The target is a leucine-rich repeat protein from Rhabditida, a group of nematodes, and the sequence used here may be just one domain of it. The site lies toward the C-terminal end of that sequence, where helix, strand and loop residues form a surface of mixed greasy and charged side chains.

Target sequence: MPFSCLPFFACNRQVDMLDRRQCNLQSIPHDIDRNARTLEEMYLDCNHIKDLDKPLFRCRKLKILSLSENEVIRLPSDIAHLTCLEELNLKGNGKYHD

The binder is a nanobody of 117 residues, starting from this sequence: EVQLVESGGGLVQPGGSLRLSCAASGGTINSILAGWFRQAPGKEREFVAAIINGGRGIAYADSVKGRFTISADNSKNTAYLQMNSLKPEDTAVYYCAKLNRSGNFDWGQGTLVTVSS

This is the structural model for those sequences.
Amino acid sequence: MPFSCLPFFACNRQVDMLDRRQCNLQSIPHDIDRNARTLEEMYLDCNHIKDLDKPLFRCRKLKILSLSENEVIRLPSDIAHLTCLEELNLKGNGKYHD
Amino acid sequence: EVQLVESGGGLVQPGGSLRLSCAASGGTINSILAGWFRQAPGKEREFVAAIINGGRGIAYADSVKGRFTISADNSKNTAYLQMNSLKPEDTAVYYCAKLNRSGNFDWGQGTLVTVSS
Repeated sequence: MPFSCLPFFACNRQVDMLDRRQCNLQSIPHDIDRNARTLEEMYLDCNHIKDLDKPLFRCRKLKILSLSENEVIRLPSDIAHLTCLEELNLKGNGKYHD
Repeated sequence: EVQLVESGGGLVQPGGSLRLSCAASGGTINSILAGWFRQAPGKEREFVAAIINGGRGIAYADSVKGRFTISADNSKNTAYLQMNSLKPEDTAVYYCAKLNRSGNFDWGQGTLVTVSS
């Protein structure tokens, strides 16, 4: 079962990490928009995500994005919005290599 | 681990041009994401431009779009950044970077670009 902070507590907390590994996701969870200004790390490994869409690219402070063992085969040009990115793990996403 | 060596930085007047090079050794420059970042004094490192998807796409930061052009020559294992219409806010150390298979970036040591009137 995925875990998320309750909204009322989240208003007074800095949320800098999201972990939704092995959550049977088919897309980027859009509830990340609540924390786009503060997220620095996002772990989405072992899901069924195919497309990297706009809620992800609003996370301008993101340093680590882990998407191993998903179905992502192309990066959109919107990746340019993740200006702080230090790690992007796409291992096990089919045709993605070096 | 791929070694990346940048060159081409220097002092230039506003409105001028420079061409940066990033020569790769110990592996290919080709990657899902390979390109250029920069760090101005007192600021965090920021993305500038990249060749993505193994050469099938290009991404630019909004601040450089239309002024900078990224390219690569795979036969020379080298990426290039043509910088035109340079502005003082483009002053920074420019780093070449390539995303490796372990999900980390391989970084060059940087080349200084100073745009000054």

Residues are numbered sequentially along each chain, not by an antibody scheme. All structures and binding outcomes here are computed predictions, not measurements. Each design is made from and compared with the parent, the best design so far.

## Design 1: position 32

Q: The binder's Ile32, in CDR1, rests against the target's Leu75, Leu90 and Tyr96. Does alanine in place of Ile32 reduce the predicted affinity?

A: Yes, affinity seems to decrease, and the edit is dropped. The binder no longer has a reliably modelled position on the target. Alanine is probably too small to fill this hydrophobic patch.

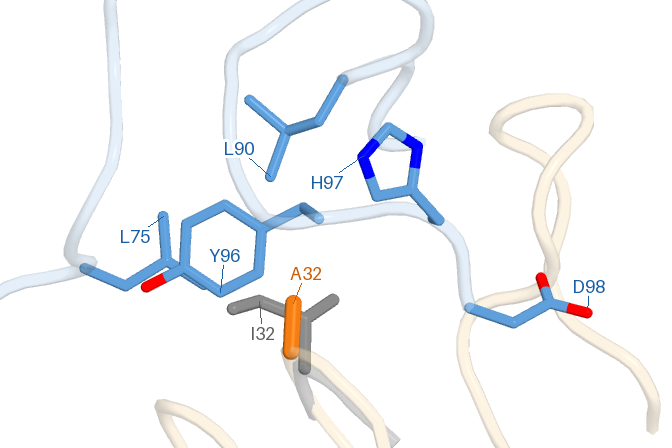
Alanine in place of Ile32 near the target's Leu75, Leu90 and Tyr96, with the old side chain gray, the new one orange and target residues blue. The close-ups each come from a single predicted structure, whose polar contacts are dashed; the discussion ignores those that don't recur across predictions.

## Design 2: position 30

Q: The binder's Asn30, in CDR1, grazes the target's Asp98. With phenylalanine in place of Asn30, would you expect a stronger or weaker binder?

A: Neither; predicted binding is comparable, so the parent stays. The ring also only grazes Asp98, apparently finding little to cover at this edge of the site.

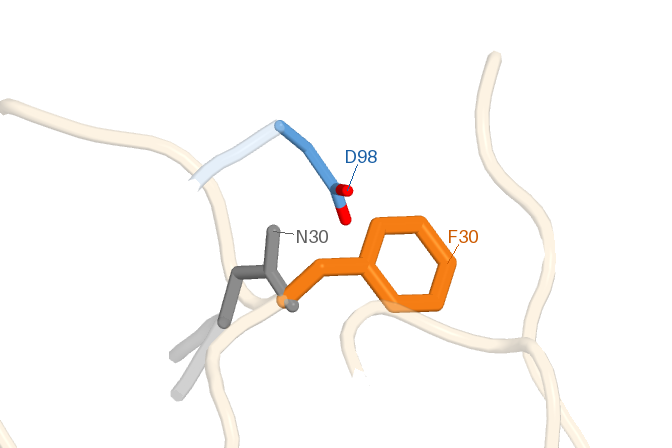
Phenylalanine in place of Asn30, with the target's Asp98.

## Design 3: position 105

Q: The binder's Phe105, in CDR3, lies against the target's Glu86. What is the expected binding outcome of histidine in place of Phe105?

A: Probably greatly diminished binding, and phenylalanine stays. No dependable complex emerges. Histidine's smaller, more polar ring may be a poor substitute where a broad nonpolar face is needed.

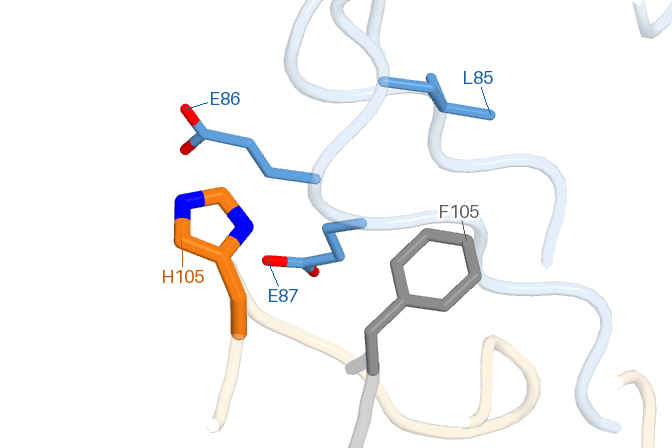
Histidine in place of Phe105, overlaid on the parent's pose, with the target's Leu85, Glu86 and Glu87.

## Design 4: position 58

Q: The binder's Ile58, in CDR2, makes only glancing contact with the target's Ser77. Is threonine in place of Ile58 likely to strengthen binding?

A: Yes, predicted binding improves, and this design becomes the parent. Threonine touches Ser77 just as lightly, so the contacts do not explain the gain.

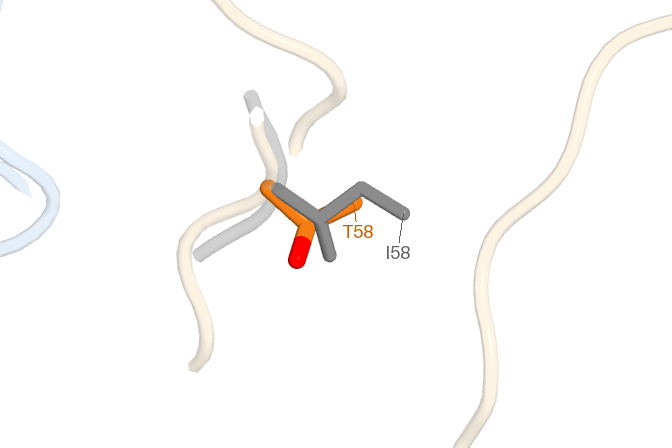
Threonine in place of Ile58, with no target residue close enough to draw.

## Design 5: position 104

Q: The binder's Asn104, in CDR3, has no lasting contact with the target. Does proline in place of Asn104 weaken predicted binding?

A: No, binding looks unaffected, and the parent is retained. Proline settles against the target's Glu87. The loop seems to accept its rigid ring, though the added contact brings no clear benefit.

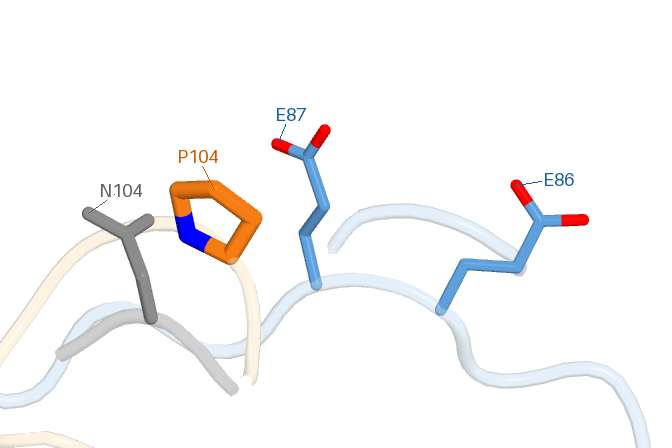
Proline in place of Asn104, with the target's Glu86 and Glu87.

## Design 6: position 104

Q: The parent still carries Asn104, with no steady partner on the target. Does aspartate in place of Asn104 leave predicted binding intact?

A: No, it is expected to impair binding severely and is discarded. The binder's placement becomes uncertain. Aspartate is nearly the size of asparagine but negatively charged, so repulsion from the target's nearby Glu87 is a plausible cause.

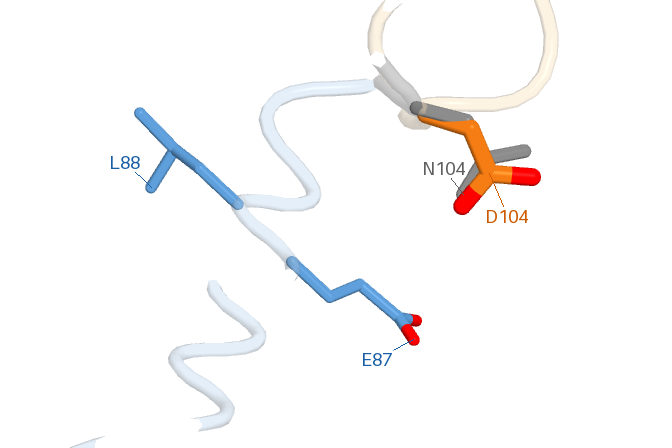
Aspartate in place of Asn104, with the target's Glu87 and Leu88.

## Design 7: position 98

Q: The binder's Lys98, at the base of CDR3, makes no consistent contact with the target. Does asparagine in place of Lys98 reduce the predicted affinity?

A: Yes, affinity seems to fall sharply, so lysine stays. No trustworthy binding arrangement is found. Direct contacts cannot account for this; lysine may support the loop's shape or help offset the site's acidic residues.

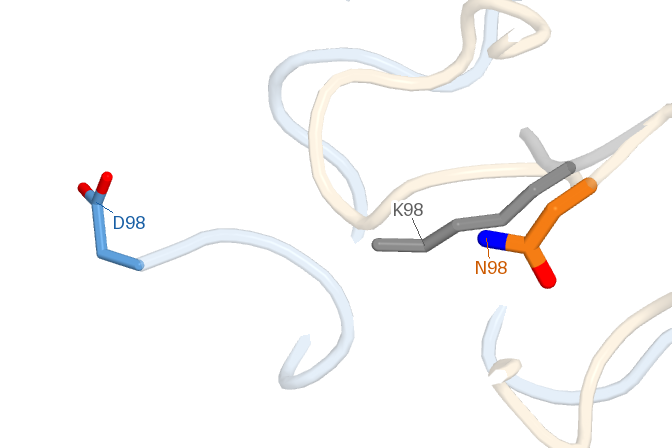
Asparagine in place of the binder's Lys98, with the target's Asp98.

## Design 8: positions 101 and 104

Q: In the binder's CDR3, Arg101 leans on the target's Asp98, while Asn104 has no steady contact. With glutamine in place of Arg101 and proline in place of Asn104, would you expect a stronger or weaker binder?

A: Stronger, by prediction, and both edits enter the parent. Gln101 forms a backbone-to-backbone hydrogen bond with the target's Leu90, and Pro104 brushes Glu86 and Glu87. The binder's Ser102 now meets Asn89, while its Phe105 gains contact with Leu85 and a backbone hydrogen bond to Glu86.

CDR3 appears to align more closely with this stretch of target backbone. Proline alone was neutral, which points to glutamine, either by itself or in partnership with proline.

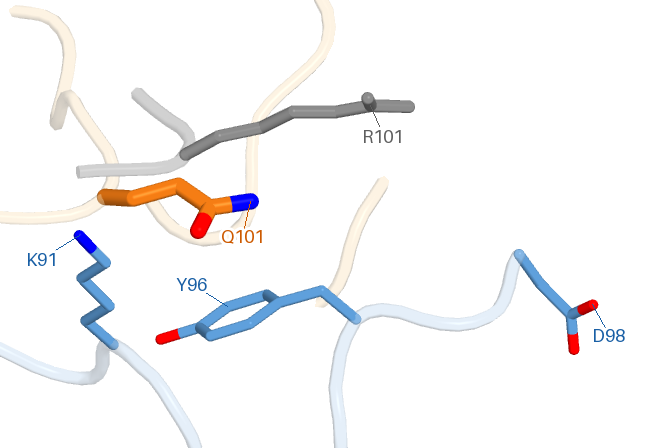
Glutamine in place of Arg101, with the target's Lys91, Tyr96 and Asp98.

## Design 9: position 54

Q: The binder's Gly54, in CDR2, has no regular contact with the target. What is the expected binding outcome of tyrosine in place of Gly54?

A: Probably improved binding, and the edit is carried forward. Tyr54 sits against the target's Tyr96, likely covering aromatic surface that glycine, with no side chain, cannot reach.

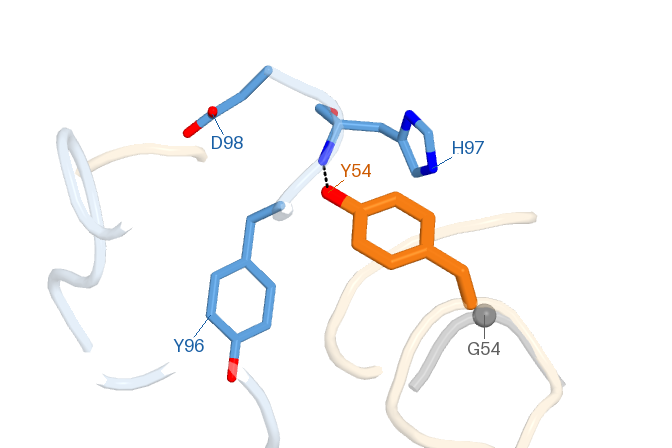
Tyrosine in place of Gly54, with the target's Tyr96, His97 and Asp98.

## Design 10: positions 101 and 105

Q: In this parent, Gln101 skims the target's Leu88 through Lys91. The binder's Phe105 covers Leu85, Glu86 and Glu87, with a backbone hydrogen bond to Glu86. Are asparagine in place of Gln101 and arginine in place of Phe105 likely to strengthen binding?

A: No, they probably weaken it greatly, and neither is kept. Asn101 makes a backbone hydrogen bond with Leu88, and Arg105 touches Glu86 and hydrogen-bonds to the backbone of Leu85 and Glu86. However, the binder's Ile32 and Leu33 lose the target's Leu75, and its Arg45 loses a salt bridge to Glu86. The new polar bonds seem not to repay these losses, though neither edit can be blamed alone.

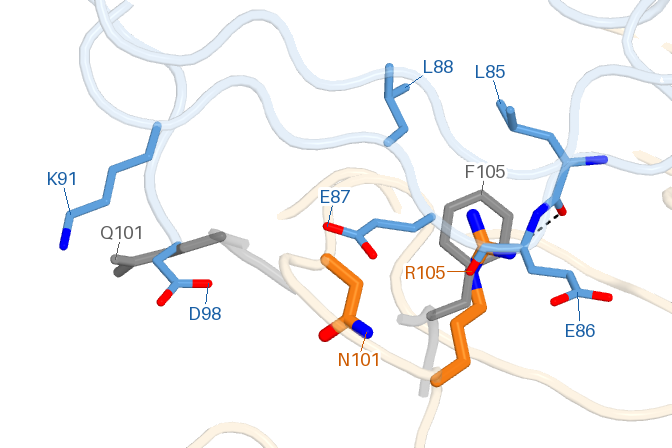
Asparagine in place of Gln101 and arginine in place of Phe105, with the target's Leu85 through Leu88, Lys91 and Asp98.

## Design 11: position 99

Q: The binder's Leu99, in CDR3, nestles against the target's Leu88. Does proline in place of Leu99 weaken predicted binding?

A: Yes, drastically, so the parent stands. The modelled complex is no longer reliable. Proline restricts the backbone and removes its hydrogen-bond donor, which may distort the start of CDR3.

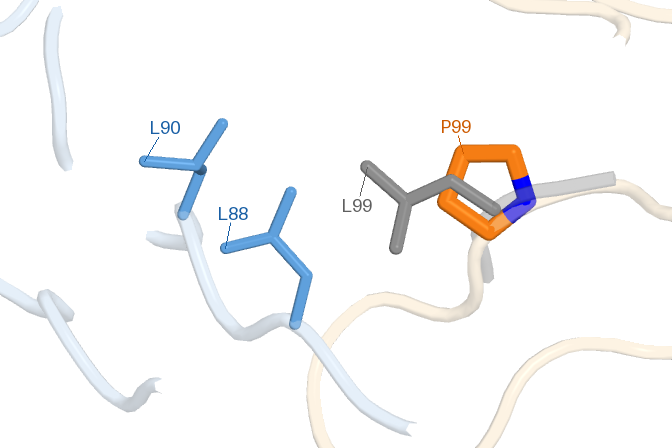
Proline in place of Leu99, overlaid on the parent's pose, with the target's Leu88 and Leu90.

## Design 12: position 58

Q: The binder's Thr58 lightly touches the target's Ser77. Does proline in place of Thr58 leave predicted binding intact?

A: No, binding looks badly impaired, and threonine remains. The binder cannot be placed with confidence. With so little contact to lose, the likelier cause is disruption of the binder's own backbone, which both isoleucine and threonine can accommodate.

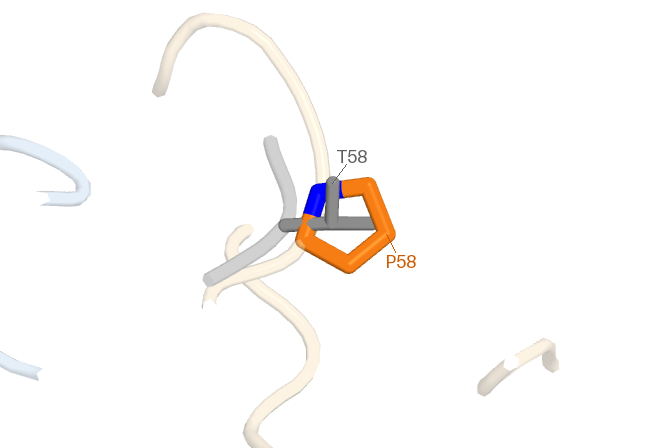
Proline in place of Thr58, with no target residue near enough to show.

## Design 13: positions 54 and 102

Q: The binder's Tyr54 lies against the target's Tyr96, and its Ser102 against Asn89. Do tryptophan in place of Tyr54 and threonine in place of Ser102 reduce the predicted affinity?

A: Yes, affinity seems to decrease, and both edits are dropped. Trp54 reaches the target's Tyr96 and His97, while Thr102 contacts Lys91 instead of Asn89. The binder's Leu33 gains Ile79, but its Arg45 loses the salt bridge to Glu86. The added bulk may shift the fit, although the two edits' effects cannot be separated.

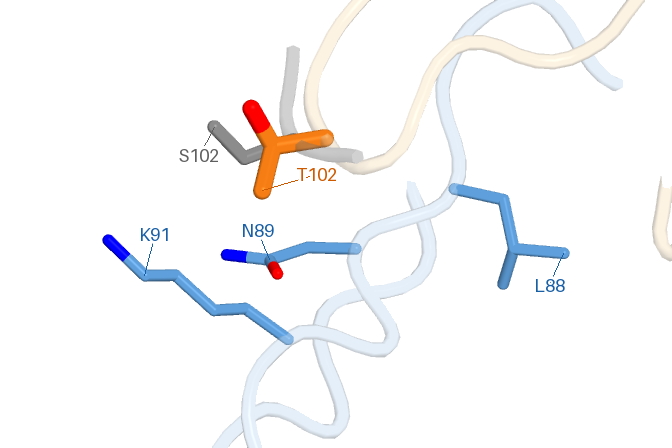
Threonine in place of Ser102, with the target's Leu88, Asn89 and Lys91.

## Design 14: position 99

Q: The binder's Leu99 still sits against the target's Leu88. With valine in place of Leu99, would you expect a stronger or weaker binder?

A: Stronger, in the prediction, making this the new parent. Valine contacts the same Leu88, so no new partner explains the gain. It stays hydrophobic and, unlike proline, favors an extended, strand-like backbone, which may suit this part of CDR3.

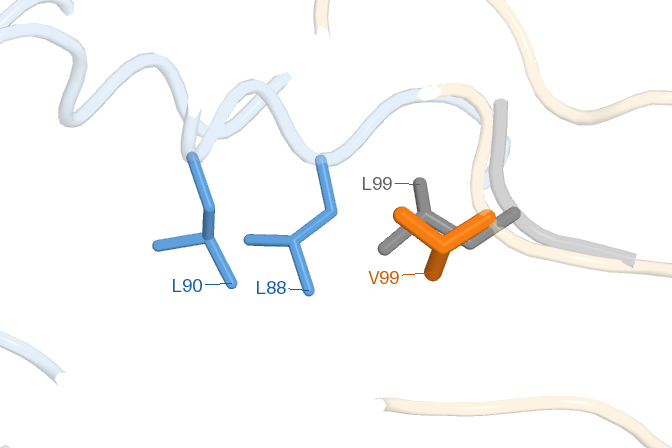
Valine in place of Leu99, with the target's Leu88 and Leu90.

## Design 15: position 104

Q: The binder's Pro104 rests on the target's Glu87. What is the expected binding outcome of aspartate in place of Pro104?

A: Probably much diminished binding, so proline stays. Asp104 brings its negative charge close to Glu87, and the binder's Phe105 loses its backbone hydrogen bond to Glu86. Aspartate has now fared poorly here in two parents, which supports charge repulsion as the cause.

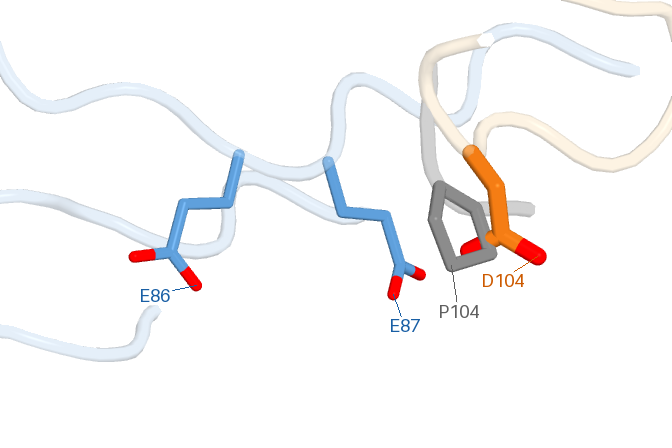
Aspartate in place of Pro104, with the target's Glu86 and Glu87.

## Design 16: position 105

Q: The binder's Phe105 spans the target's Leu85 through Leu88 and makes a backbone hydrogen bond with Glu86. Is tyrosine in place of Phe105 likely to strengthen binding?

A: No, it is probably neutral, and the parent is unchanged. Tyr105 keeps the hydrogen bond and the contacts with Leu85, Glu86 and Glu87, though not Leu88. The six-membered ring, which histidine lacks, seems to be what matters.

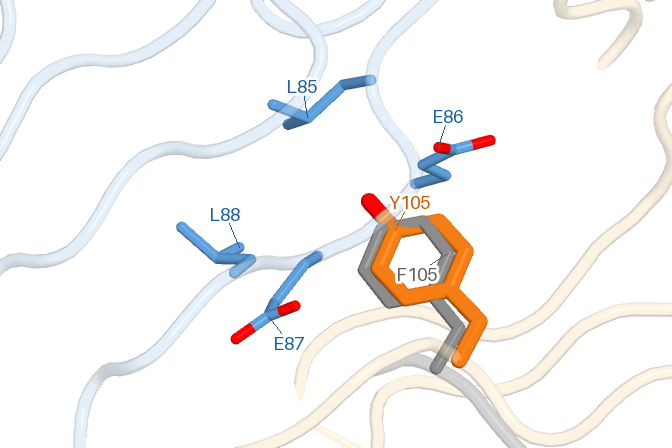
Tyrosine in place of Phe105, with the target's Leu85 through Leu88.

## Design 17: positions 54 and 58

Q: The binder's Tyr54 contacts the target's Tyr96, and its Thr58 grazes Ser77. Do proline in place of Tyr54 and lysine in place of Thr58 weaken predicted binding?

A: Yes, severely, and neither is adopted. No convincing complex is modelled. Proline removes the aromatic ring and may bend CDR2, while lysine adds length and charge; either or both could be responsible.

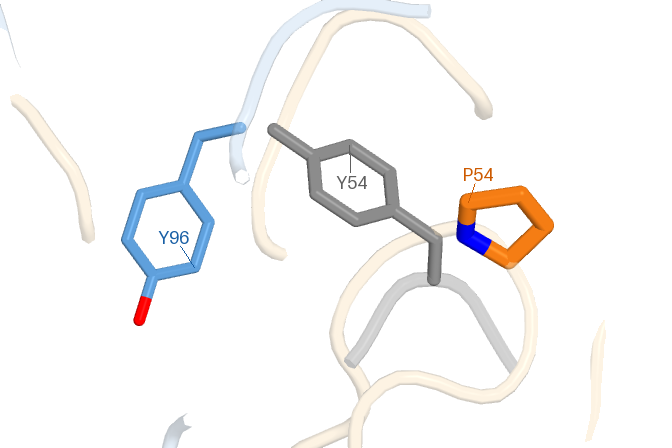
Proline in place of Tyr54, with the target's Tyr96.

## The resulting binder

The best design overall is design 14, which carries Tyr54, Thr58, Val99, Gln101 and Pro104. It has a confidently modelled interface and is predicted to bind far better than the starting nanobody.

Its sequence is: EVQLVESGGGLVQPGGSLRLSCAASGGTINSILAGWFRQAPGKEREFVAAIINYGRGTAYADSVKGRFTISADNSKNTAYLQMNSLKPEDTAVYYCAKVNQSGPFDWGQGTLVTVSS

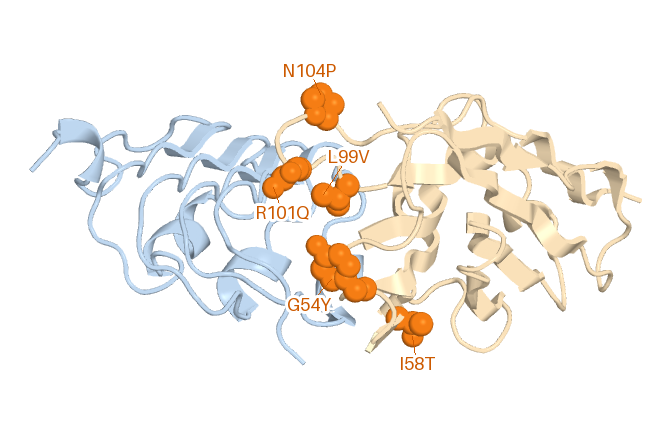
The whole final complex, with the target pale blue, the binder pale orange and side chains that differ from the start as orange spheres.

## What this target wants

The predictions favor hydrophobic side chains over the target's leucines: the binder's Ile32 on Leu75 and Leu90, and a compact valine at 99 on Leu88. They also favor tyrosine at 54 against the target's Tyr96, and phenylalanine or tyrosine at 105 across Leu85 through Glu87.

Backbone hydrogen bonds join the binder's Gln101 to the target's Leu90 and its Phe105 to Glu86, with Gln101 and Pro104 favored as a pair. The binder's Thr58 and Lys98 are also preferred despite making little or no direct contact. Its Leu33, Phe47 and Asn53 add contacts around the target's Leu75 through Thr83, but their importance is untested.

In the binder, the predictions argue against alanine at 32, asparagine at 98, histidine at 105, proline at 58 or 99, and a negative charge at 104 beside the target's Glu87.